User: I have a target and a starting nanobody, and I want to learn which mutations make the binder better. The target is a DUF2750 domain-containing protein.
Target sequence: MKINIQEIENVSKLNPFDRYNYFIKKLADFEIFYTLKNENDNYVISELENHQLFPIWNFKEFAELCLIDEWKNYKITELSLDDFQDEIIDLISNENYLLNVFPVGLKTGFVVDLEEFIHDLKEELDKY
Starting nanobody: EVQLVESGGGLVQAGGSLRLSCVASGITFGDRSFAWYRQPPGNERDWVATIILEITIDADSVKGRFTVSRDNAKNTLYLQMNSLEPEDTATYYCWDINSQIWGQGTLVTVSS

Modelled complex:
């Protein structure tokens, strides 16, 4: 799914919590999201203050904004909500990762634990 | 096959301006994402700016002084560099994010 230029610019300027709300709505609507894998086909994890962070985005263009310096060679990887349920929940839970939702460039996104993320996503999905 | 060729580098006095060009071949330019990097002498390549479609983000060190743009009809990426400082001396490279291909680089030397 492509996103228009004006939307990319407007959303990328929002504060992290507003980008998180945007993310939740778009994930519930389109049921796909993006993350990164390295050359060994392993998920890319960053660190912040003794926490390990799993990055996610709504659209590949937002992930591309983060392919800077050491991240420039990482592969943007599309995942479905089924992939999230079948694989990612267990990965995040077993490794005690937090979600880094919608980082922009060199700035961290909204950092949230898995339980809170699932709760927010379920609330959005239940609106229909 | 994607190929990128930078040009426009040269010697300039501090406070001066240069415009770098990166001409792409072997691609349809309009949907692709590009970045400028620079490699100061004896150092690693540092990120300068990224352009996705028409949206740009810049490194703090060049914010307000450098402007990245594109001309899709000419398959050309530009870097307008103003208010140049000696610390901007580097080889400047364009980078195709999608294919992960570098250009050959163009040298910019800023004298005091």
């Amino acid at each position: 799914m492509k996103i228009n230029i004006q939307e990319i610019e407007n959303v990328s300027k929002l504060n992290p919590f507003d980008r998180y709300n945007y993310f939740i709505k778009k994930l519930a609507d389109f049921e796909i999201f993006y993350t990164l894998k390295n050359e060994n086909d392993n998920y890319v994890i960053s660190e912040l203050e003794n926490h390990q962070l799993f990055p996610i985005w709504n659209f590949k263009e937002f992930a591309e904004l983060c392919l800077i310096d050491e991240w420039k060679n990482y592969k943007i990887t599309e995942l479905s909500l089924d992939d999230f349920q079948d694989e990612i929940i267990d990965l995040i839970s077993n490794e005690n990762y937090l979600l880094n939702v919608f980082p922009v460039g060199l700035k961290t996104g909204f950092v949230v634990d898995l339980e809170e993320f699932i709760h927010d996503l379920k609330e959005e999905l239940d609106k229909y | 096959e994607v190929q990128l060729v930078e040009s426009g580098g040269g010697l300039v006095q501090a406070g001066g301006s240069l415009r770098l060009s990166c001409v792409a071949s072997g691609i349809t330019f309009g949907d692709r994402s590009f970045a400028w990097y620079r490699q100061p002498p004896g150092n690693e390549r540092d990120w300068v700016a990224t352009i996705i479609l028409e949206i740009t983000i810049d490194a703090d060190s060049v914010k307000g002084r450098f402007t990245v743009s594109r001309d899709n009809a000419k398959n050309t990426l530009y870097l307008q560099m103003n208010s140049l400082e000696p610390e901007d001396t580097a080889t400047y490279y364009c980078w195709d994010i999608n294919s992960q291909i570098w250009g050959q680089g163009t040298l910019v030397t800023v004298s005091s």
Where does the nanobody sit?

Advisor: On a patch built from two helical stretches (I5, I8, E9, S12 and E61, F62, E64, L65) and nearby loops (L67, I68, D69, K72, N73, Y74, G105, L106). It mixes greasy side chains with the acids E9, E61 and E64. In the binder, CDR2 residues I52, L53, E54, I55 and I57 cover the helices. S33 and N98 each hydrogen-bond to E64, D31 forms a salt bridge with K2, I97 rests on L67, and Q100 reaches N73. Framework residues Y37, W47 and W102 contribute too, as does W95 in CDR3. Binder numbers simply count along the chain. Everything here, structures and outcomes alike, is computed; nothing has been measured.

User: Start near the end of CDR3. What about the single mutation Q100→K?

Advisor: Q100 lies against N73, and its side chain hydrogen-bonds to that residue's backbone. The variant is superior by the score, so K100 enters the template. K100 still lies against N73, but its hydrogen bond moves to the backbone of K72. Lysine's long, flexible chain may suit this loop, though such a small change in contacts doesn't fully explain the gain.

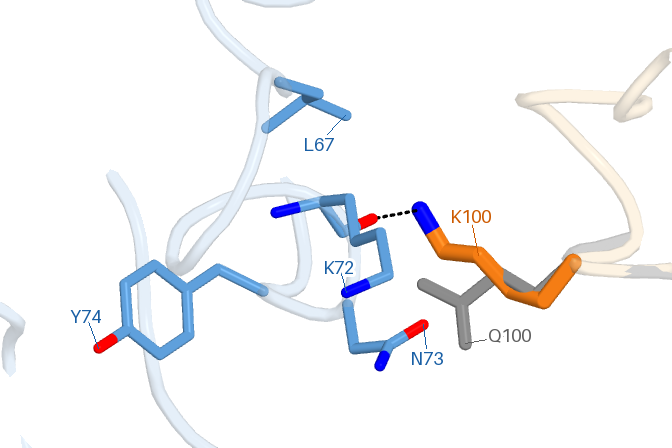
Q100→K near the target's L67, K72, N73 and Y74, with the old side chain in gray, the new one in orange and the target in blue. Dashes in these pictures mark polar contacts in a single prediction; the description keeps to bonds found in a majority of the models.

User: Now take that template and combine I57→V in CDR2 with K100→Y in CDR3.

Advisor: I57 covers the target's L65, while K100 holds the K72 backbone and touches N73. By the score this variant is far inferior, and the template stands. The model finds no reliable placement for either new side chain. Valine is smaller than isoleucine and tyrosine lacks lysine's charge, so either could contribute; the pair can't be separated.

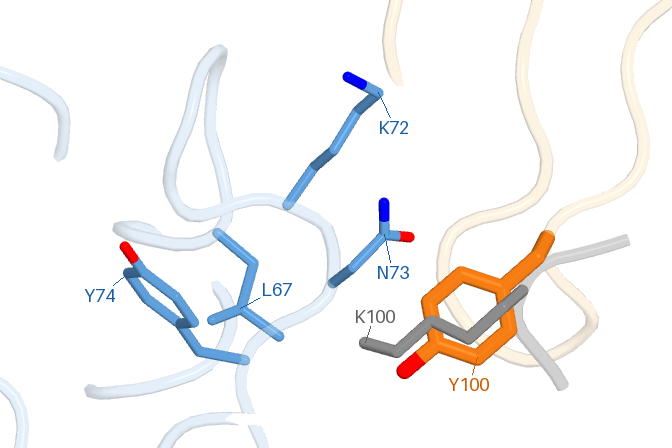
K100→Y near the target's L67, K72, N73 and Y74.

User: What about N98→Y, alone, in CDR3?

Advisor: N98 hydrogen-bonds to the target's E64. Its replacement is inferior by the score, so N98 stays. Y98 makes no lasting contact with the target. The likely reason is that a bulky aromatic ring doesn't stand in for the compact, polar amide that meets the acid.

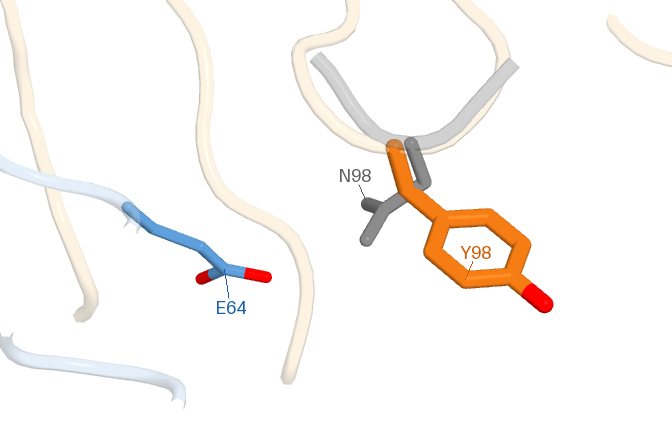
N98→Y near the target's E64.

User: Next, S33→E in CDR1 together with K100→R in CDR3.

Advisor: S33 also hydrogen-bonds to E64, and K100 keeps its contacts with K72 and N73. The score puts the variant far below the template, which is unchanged: far inferior. Neither new residue has a dependable position. E33 would bring a negative charge towards E64, a plausible source of repulsion, but R100 arrives with it and may share the blame.

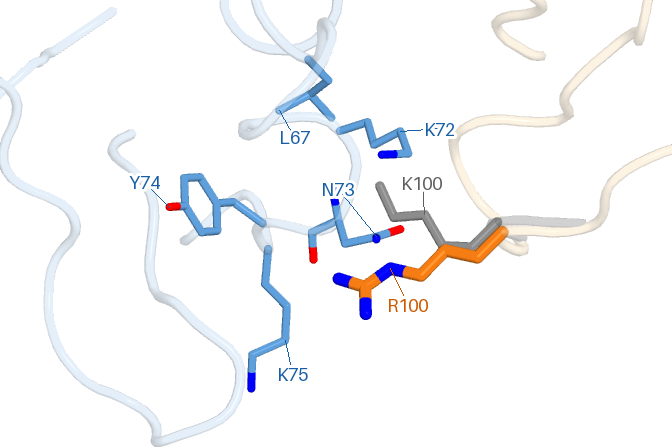
K100→R, laid onto the earlier design's pose, near the target's L67, K72, N73, Y74 and K75.

User: And two CDR3 mutations at once, N98→S and K100→N?

Advisor: The residues being replaced supply the bond to E64 and the hold on K72 and N73. Together the mutations are inferior by the score, and both are dropped. S98 only grazes E64, N100 only grazes N73, and the neighbouring I97 loses L67. Both new side chains are shorter, which probably leaves them short of the target.

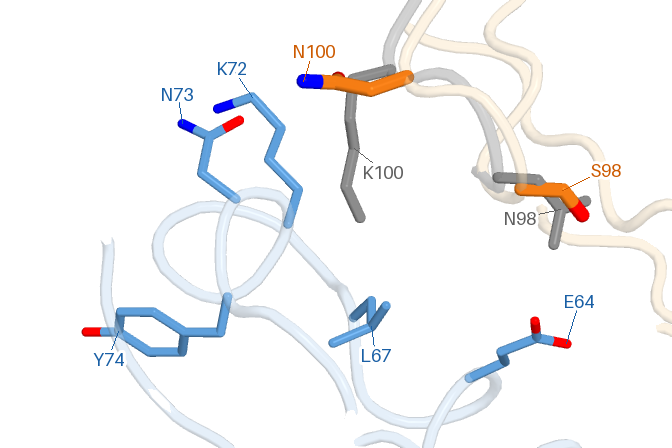
N98→S and K100→N near the target's E64, L67, K72, N73 and Y74.

User: Return to CDR1 with S33→W, paired with K100→T.

Advisor: S33 is the small residue bonded to E64; K100 is the lysine at K72 and N73. This variant comes out far inferior by the score, leaving the template as it was. No trustworthy arrangement emerges for W33 or T100. Tryptophan is much larger than serine and may not fit there, while threonine is shorter than lysine and uncharged. The two effects remain tangled.

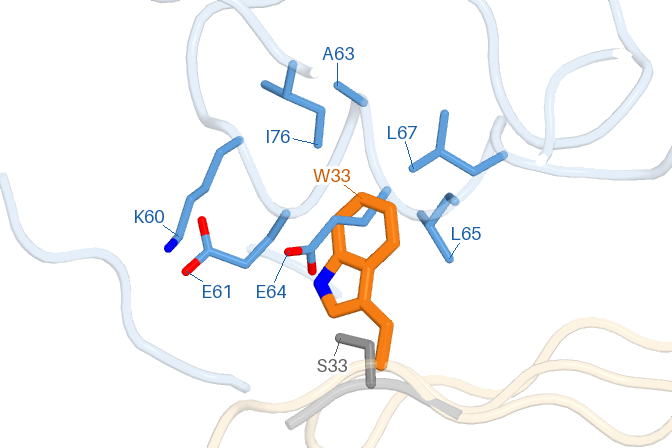
S33→W, laid onto the earlier design's pose, near the target's K60, E61, A63, E64, L65, L67 and I76.

User: In CDR2, how about T50→V with I52→L?

Advisor: T50 makes only slight contact with I68, whereas I52 lies across E61, E64 and L65. The result is far inferior by the score, so T50 and I52 remain. The new residues can't be placed with any certainty. Leucine is as greasy as isoleucine but branches farther from the backbone, so shape may matter more than greasiness at 52. T50→V could also be involved.

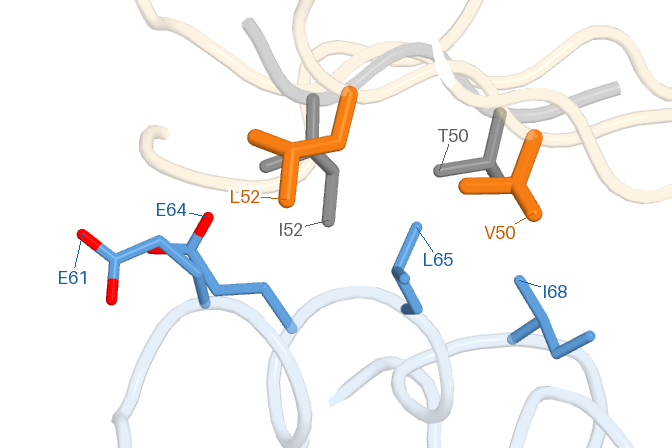
T50→V and I52→L near the target's E61, E64, L65 and I68.

User: Try I97→T, alone, in CDR3.

Advisor: I97 rests on the target's L67. The variant is inferior by the score, and I97 is kept. T97 still touches L67, but S33 loses its hydrogen bond to E64. Threonine is more polar than isoleucine, so it probably suits a leucine less well.

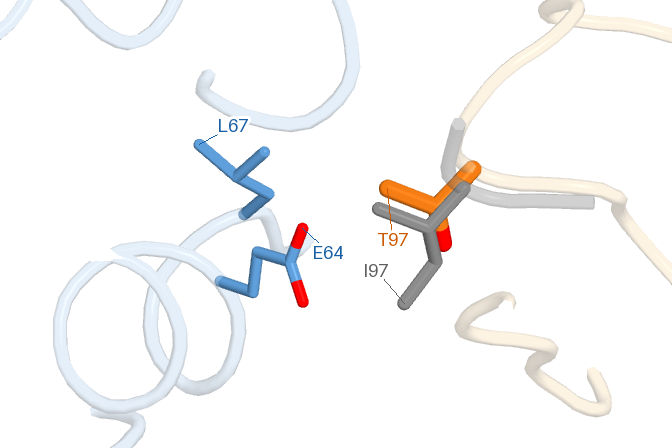
I97→T near the target's E64 and L67.

User: Then T50→G and E54→V, both in CDR2.

Advisor: T50 has its slight contact with I68, and E54 lies against I5. By the score the pair is far inferior; the template does not move. Neither G50 nor V54 gets a clear position. Glycine removes a side chain and loosens the backbone, which might disturb the loop, but nothing here separates that from the change at 54.

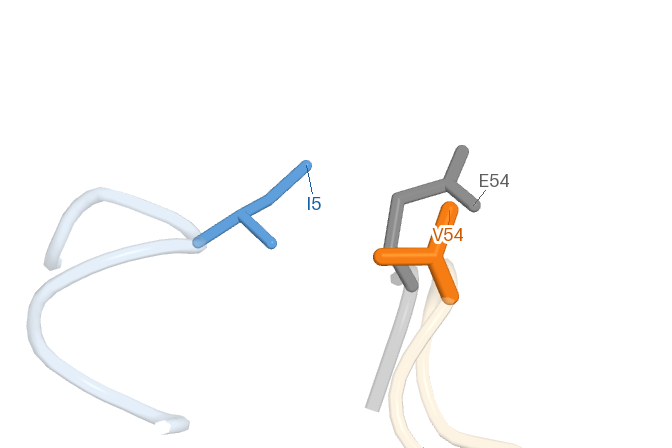
E54→V near the target's I5.

User: What if CDR3 becomes greasier, with I97→M and N98→L?

Advisor: I97 covers L67, and N98 bonds to E64. Far inferior by the score, this variant is set aside. The model gives no settled pose for M97 or L98. Leucine can't make a side-chain hydrogen bond, so losing N98's link to E64 is a reasonable suspect, with I97→M a possible accomplice.

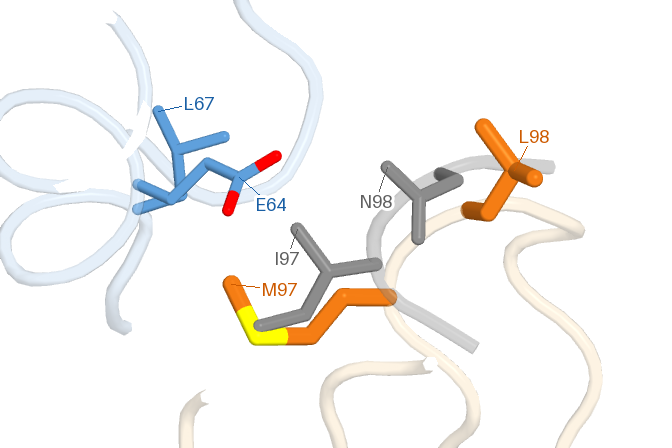
I97→M and N98→L near the target's E64 and L67.

User: Consider S33→Q together with K100→Q, which restores the original residue at 100.

Advisor: S33 makes its bond to E64, and K100 touches K72 and N73. The score makes this variant far inferior, so S33 and K100 both stay. No clear contacts can be read for the new residues. Undoing K100 should cost only what that mutation gained, a plain step rather than a large one. That points to S33→Q for much of the loss, perhaps because glutamine is larger than serine.

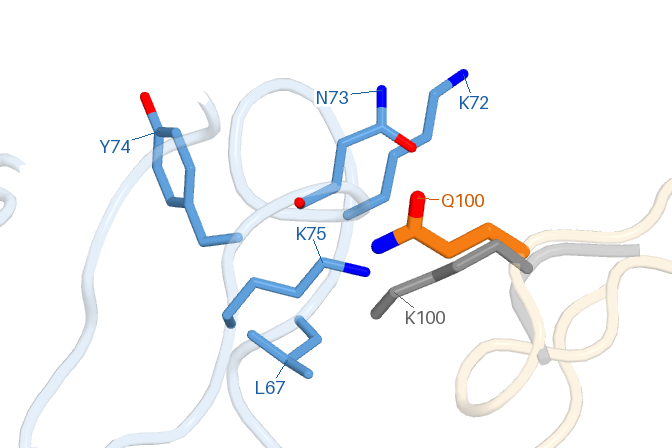
K100→Q near the target's L67, K72, N73, Y74 and K75.

User: Back in CDR2, T50→E with I55→L.

Advisor: T50 only just meets I68, and I55 lies on I8 and E9. The variant is about level with the template by the score, so it isn't adopted. E50 now touches L65 and I68, and L55 turns to L65, but the framework's W47 loses L106. Gains and losses may roughly cancel.

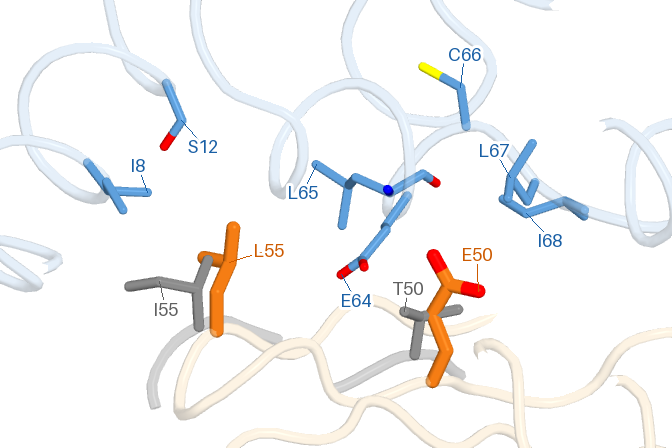
T50→E and I55→L near the target's I8, S12, E64, L65, C66, L67 and I68.

User: How about G30→S in CDR1 with E54→T in CDR2?

Advisor: G30 has no lasting contact with the target, and E54 lies against I5. This pair is superior by the score, and both mutations join the template. S30 still touches nothing steadily, while T54 hydrogen-bonds to E9 and I55 gains L65. Replacing an acid with a neutral, polar residue plausibly suits a spot beside E9, although the variant doesn't isolate either mutation.

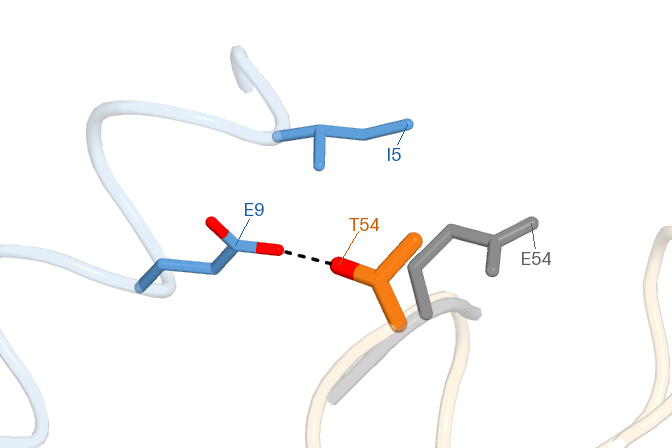
E54→T near the target's I5 and E9.

User: With S30 and T54 in place, try L53→Y and I55→T, both in CDR2.

Advisor: L53 brushes I5, I8 and E61; I55 covers I8, E9 and L65. The variant is far inferior by the score, and the template holds. Y53 does lie on I5 and I8, but T55 only skims the three residues that I55 covered. The smaller, more polar threonine probably gives up greasy contact, though Y53 may also do harm.

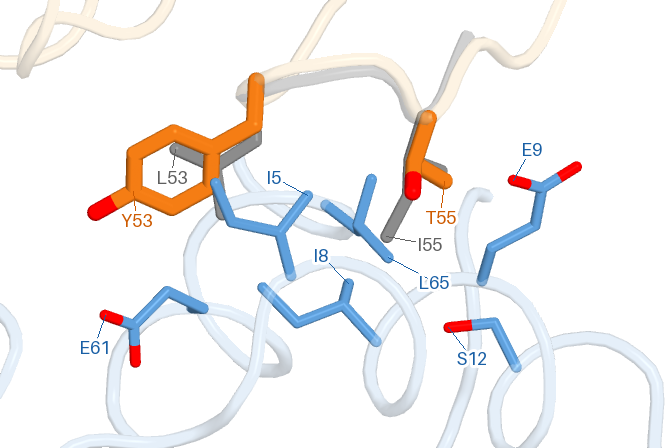
L53→Y and I55→T near the target's I5, I8, E9, S12, E61 and L65.

User: What does I55→E do on its own?

Advisor: I55 sits over I8, E9 and L65. The variant is far inferior by the score, so isoleucine remains. E55 touches I8 and E9 but not L65, and L53 picks up I5. The new acid lies close to E9, so repulsion between like charges is a likely cost, along with a charge placed among greasy side chains.

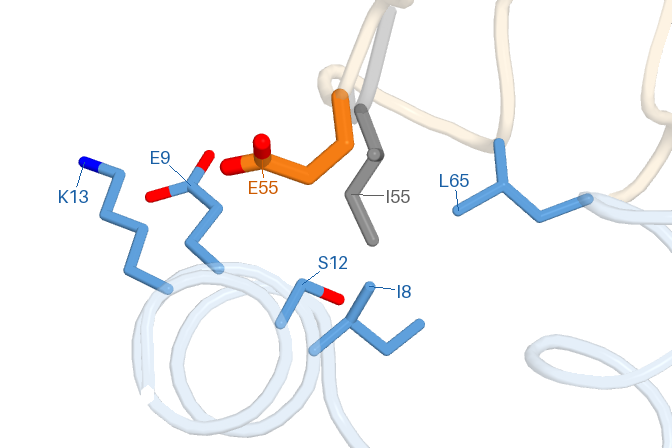
I55→E near the target's I8, E9, S12, K13 and L65.

User: And the shorter acid, I55→D?

Advisor: The same I55 contacts with I8, E9 and L65 are at stake. Again the variant is far inferior by the score, and I55 stays. This time the model can't settle where the side chain goes. Aspartate carries the same charge as glutamate, so the same mismatch with the site's chemistry is the simplest reading.

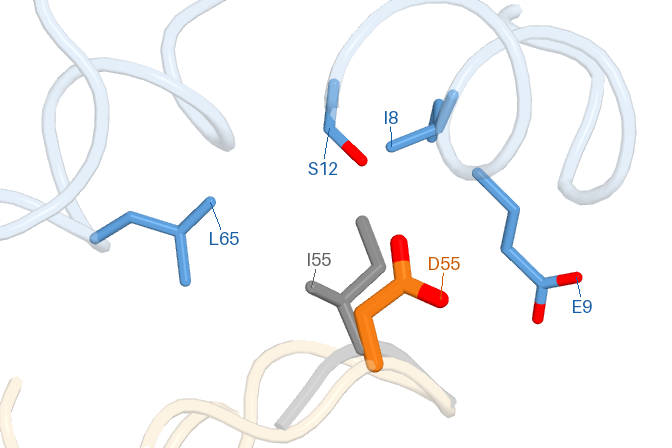
I55→D, laid onto the earlier design's pose, near the target's I8, E9, S12 and L65.

User: Next, T54→I in CDR2 with I97→P in CDR3.

Advisor: T54 hydrogen-bonds to E9, and I97 now covers both E64 and L67. Together the changes are far inferior by the score; neither is kept. Their contacts can't be read reliably. Isoleucine can't replace threonine's side-chain hydrogen bond, and proline stiffens the backbone, so either may contribute.

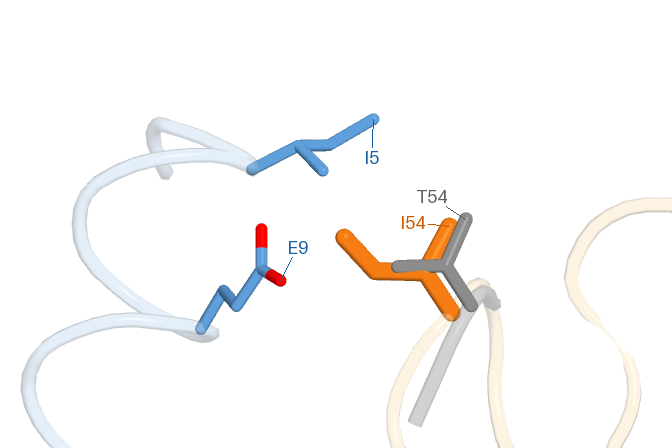
T54→I near the target's I5 and E9.

User: Now F34→M in CDR1 with I52→V in CDR2.

Advisor: F34 has no lasting contact with the target, while I52 lies on E61, E64 and L65. By the score this variant is far superior, so M34 and V52 enter the template. V52 keeps all three contacts. Around it, S33 now also lies against E64 and L53 against E61, while I55 gives up E9. Valine's smaller size may let its neighbours settle closer, but M34 could matter as well, and the modest contact changes don't account for so large a gain.

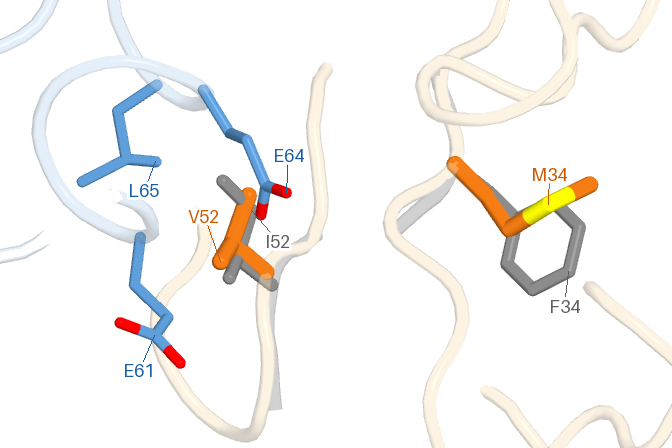
F34→M and I52→V near the target's E61, E64 and L65.

User: What about T28→D in CDR1 with D58→Y in CDR2?

Advisor: Neither T28 nor D58 steadily touches the target. The variant is on a par with the template by the score, and so is not taken up. D28 and Y58 make no lasting contact either, though N98 loses its hydrogen bond to E64. With neither position in steady contact, there is little direct chemistry to explain.

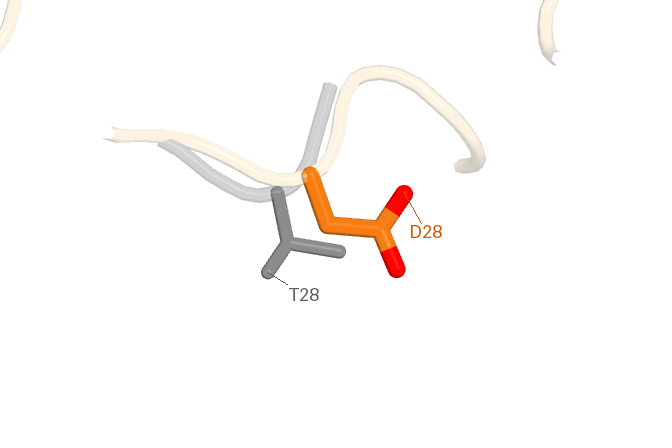
T28→D, with no target residue close enough to be drawn.

User: Which design is the overall best?

Advisor: The template carrying G30→S, F34→M, I52→V, E54→T and Q100→K, which is far superior to the starting design by the score.
Final nanobody: EVQLVESGGGLVQAGGSLRLSCVASGITFSDRSMAWYRQPPGNERDWVATIVLTITIDADSVKGRFTVSRDNAKNTLYLQMNSLEPEDTATYYCWDINSKIWGQGTLVTVSS

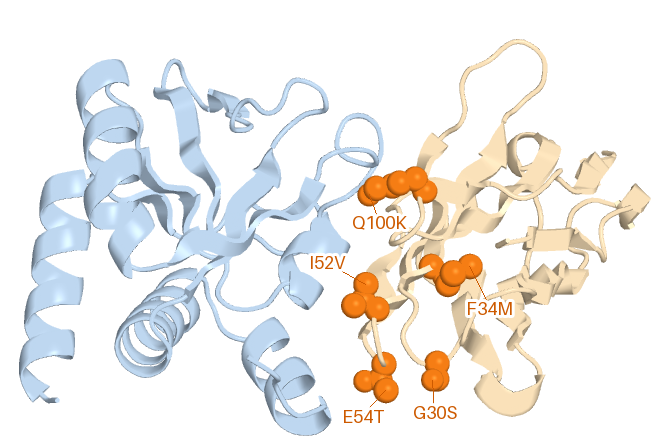
The whole final complex, with the target in pale blue, the binder in pale orange and the side chains that differ from the start as orange spheres.

User: So what does this target want from a binder?

Advisor: The predictions favor a greasy CDR2 surface over the helices: V52, L53, I55 and I57 against I5, I8, F62 and L65. Position 55 gives the clearest lesson, since either acid there is far inferior even alone; leucine appears only in a pair that breaks even. At 52, valine is in a winning pair and leucine in a losing one, so shape seems to count. At 54, threonine's bond to E9 looks useful, but its evidence also comes from pairs.

Around E64, the predictions favor small, polar S33 and compact N98. Swapping N98 for tyrosine alone is inferior, and every S33 replacement sits in a far inferior pair. I97 should stay greasy and keep its shape: threonine alone is inferior, while methionine and proline appear only in losing pairs. K100 is better than glutamine by direct comparison, and no other residue paired into that position helps.

Y37, W95 and W102 lie on K72, and W47 on I68 and L106; none is varied, so their importance is inferred from contacts alone. What to avoid, on these predictions, is an acid at 55 beside E9, probably bulk at 33, and the loss of polar contacts to E64. Whether the final design really binds remains unknown.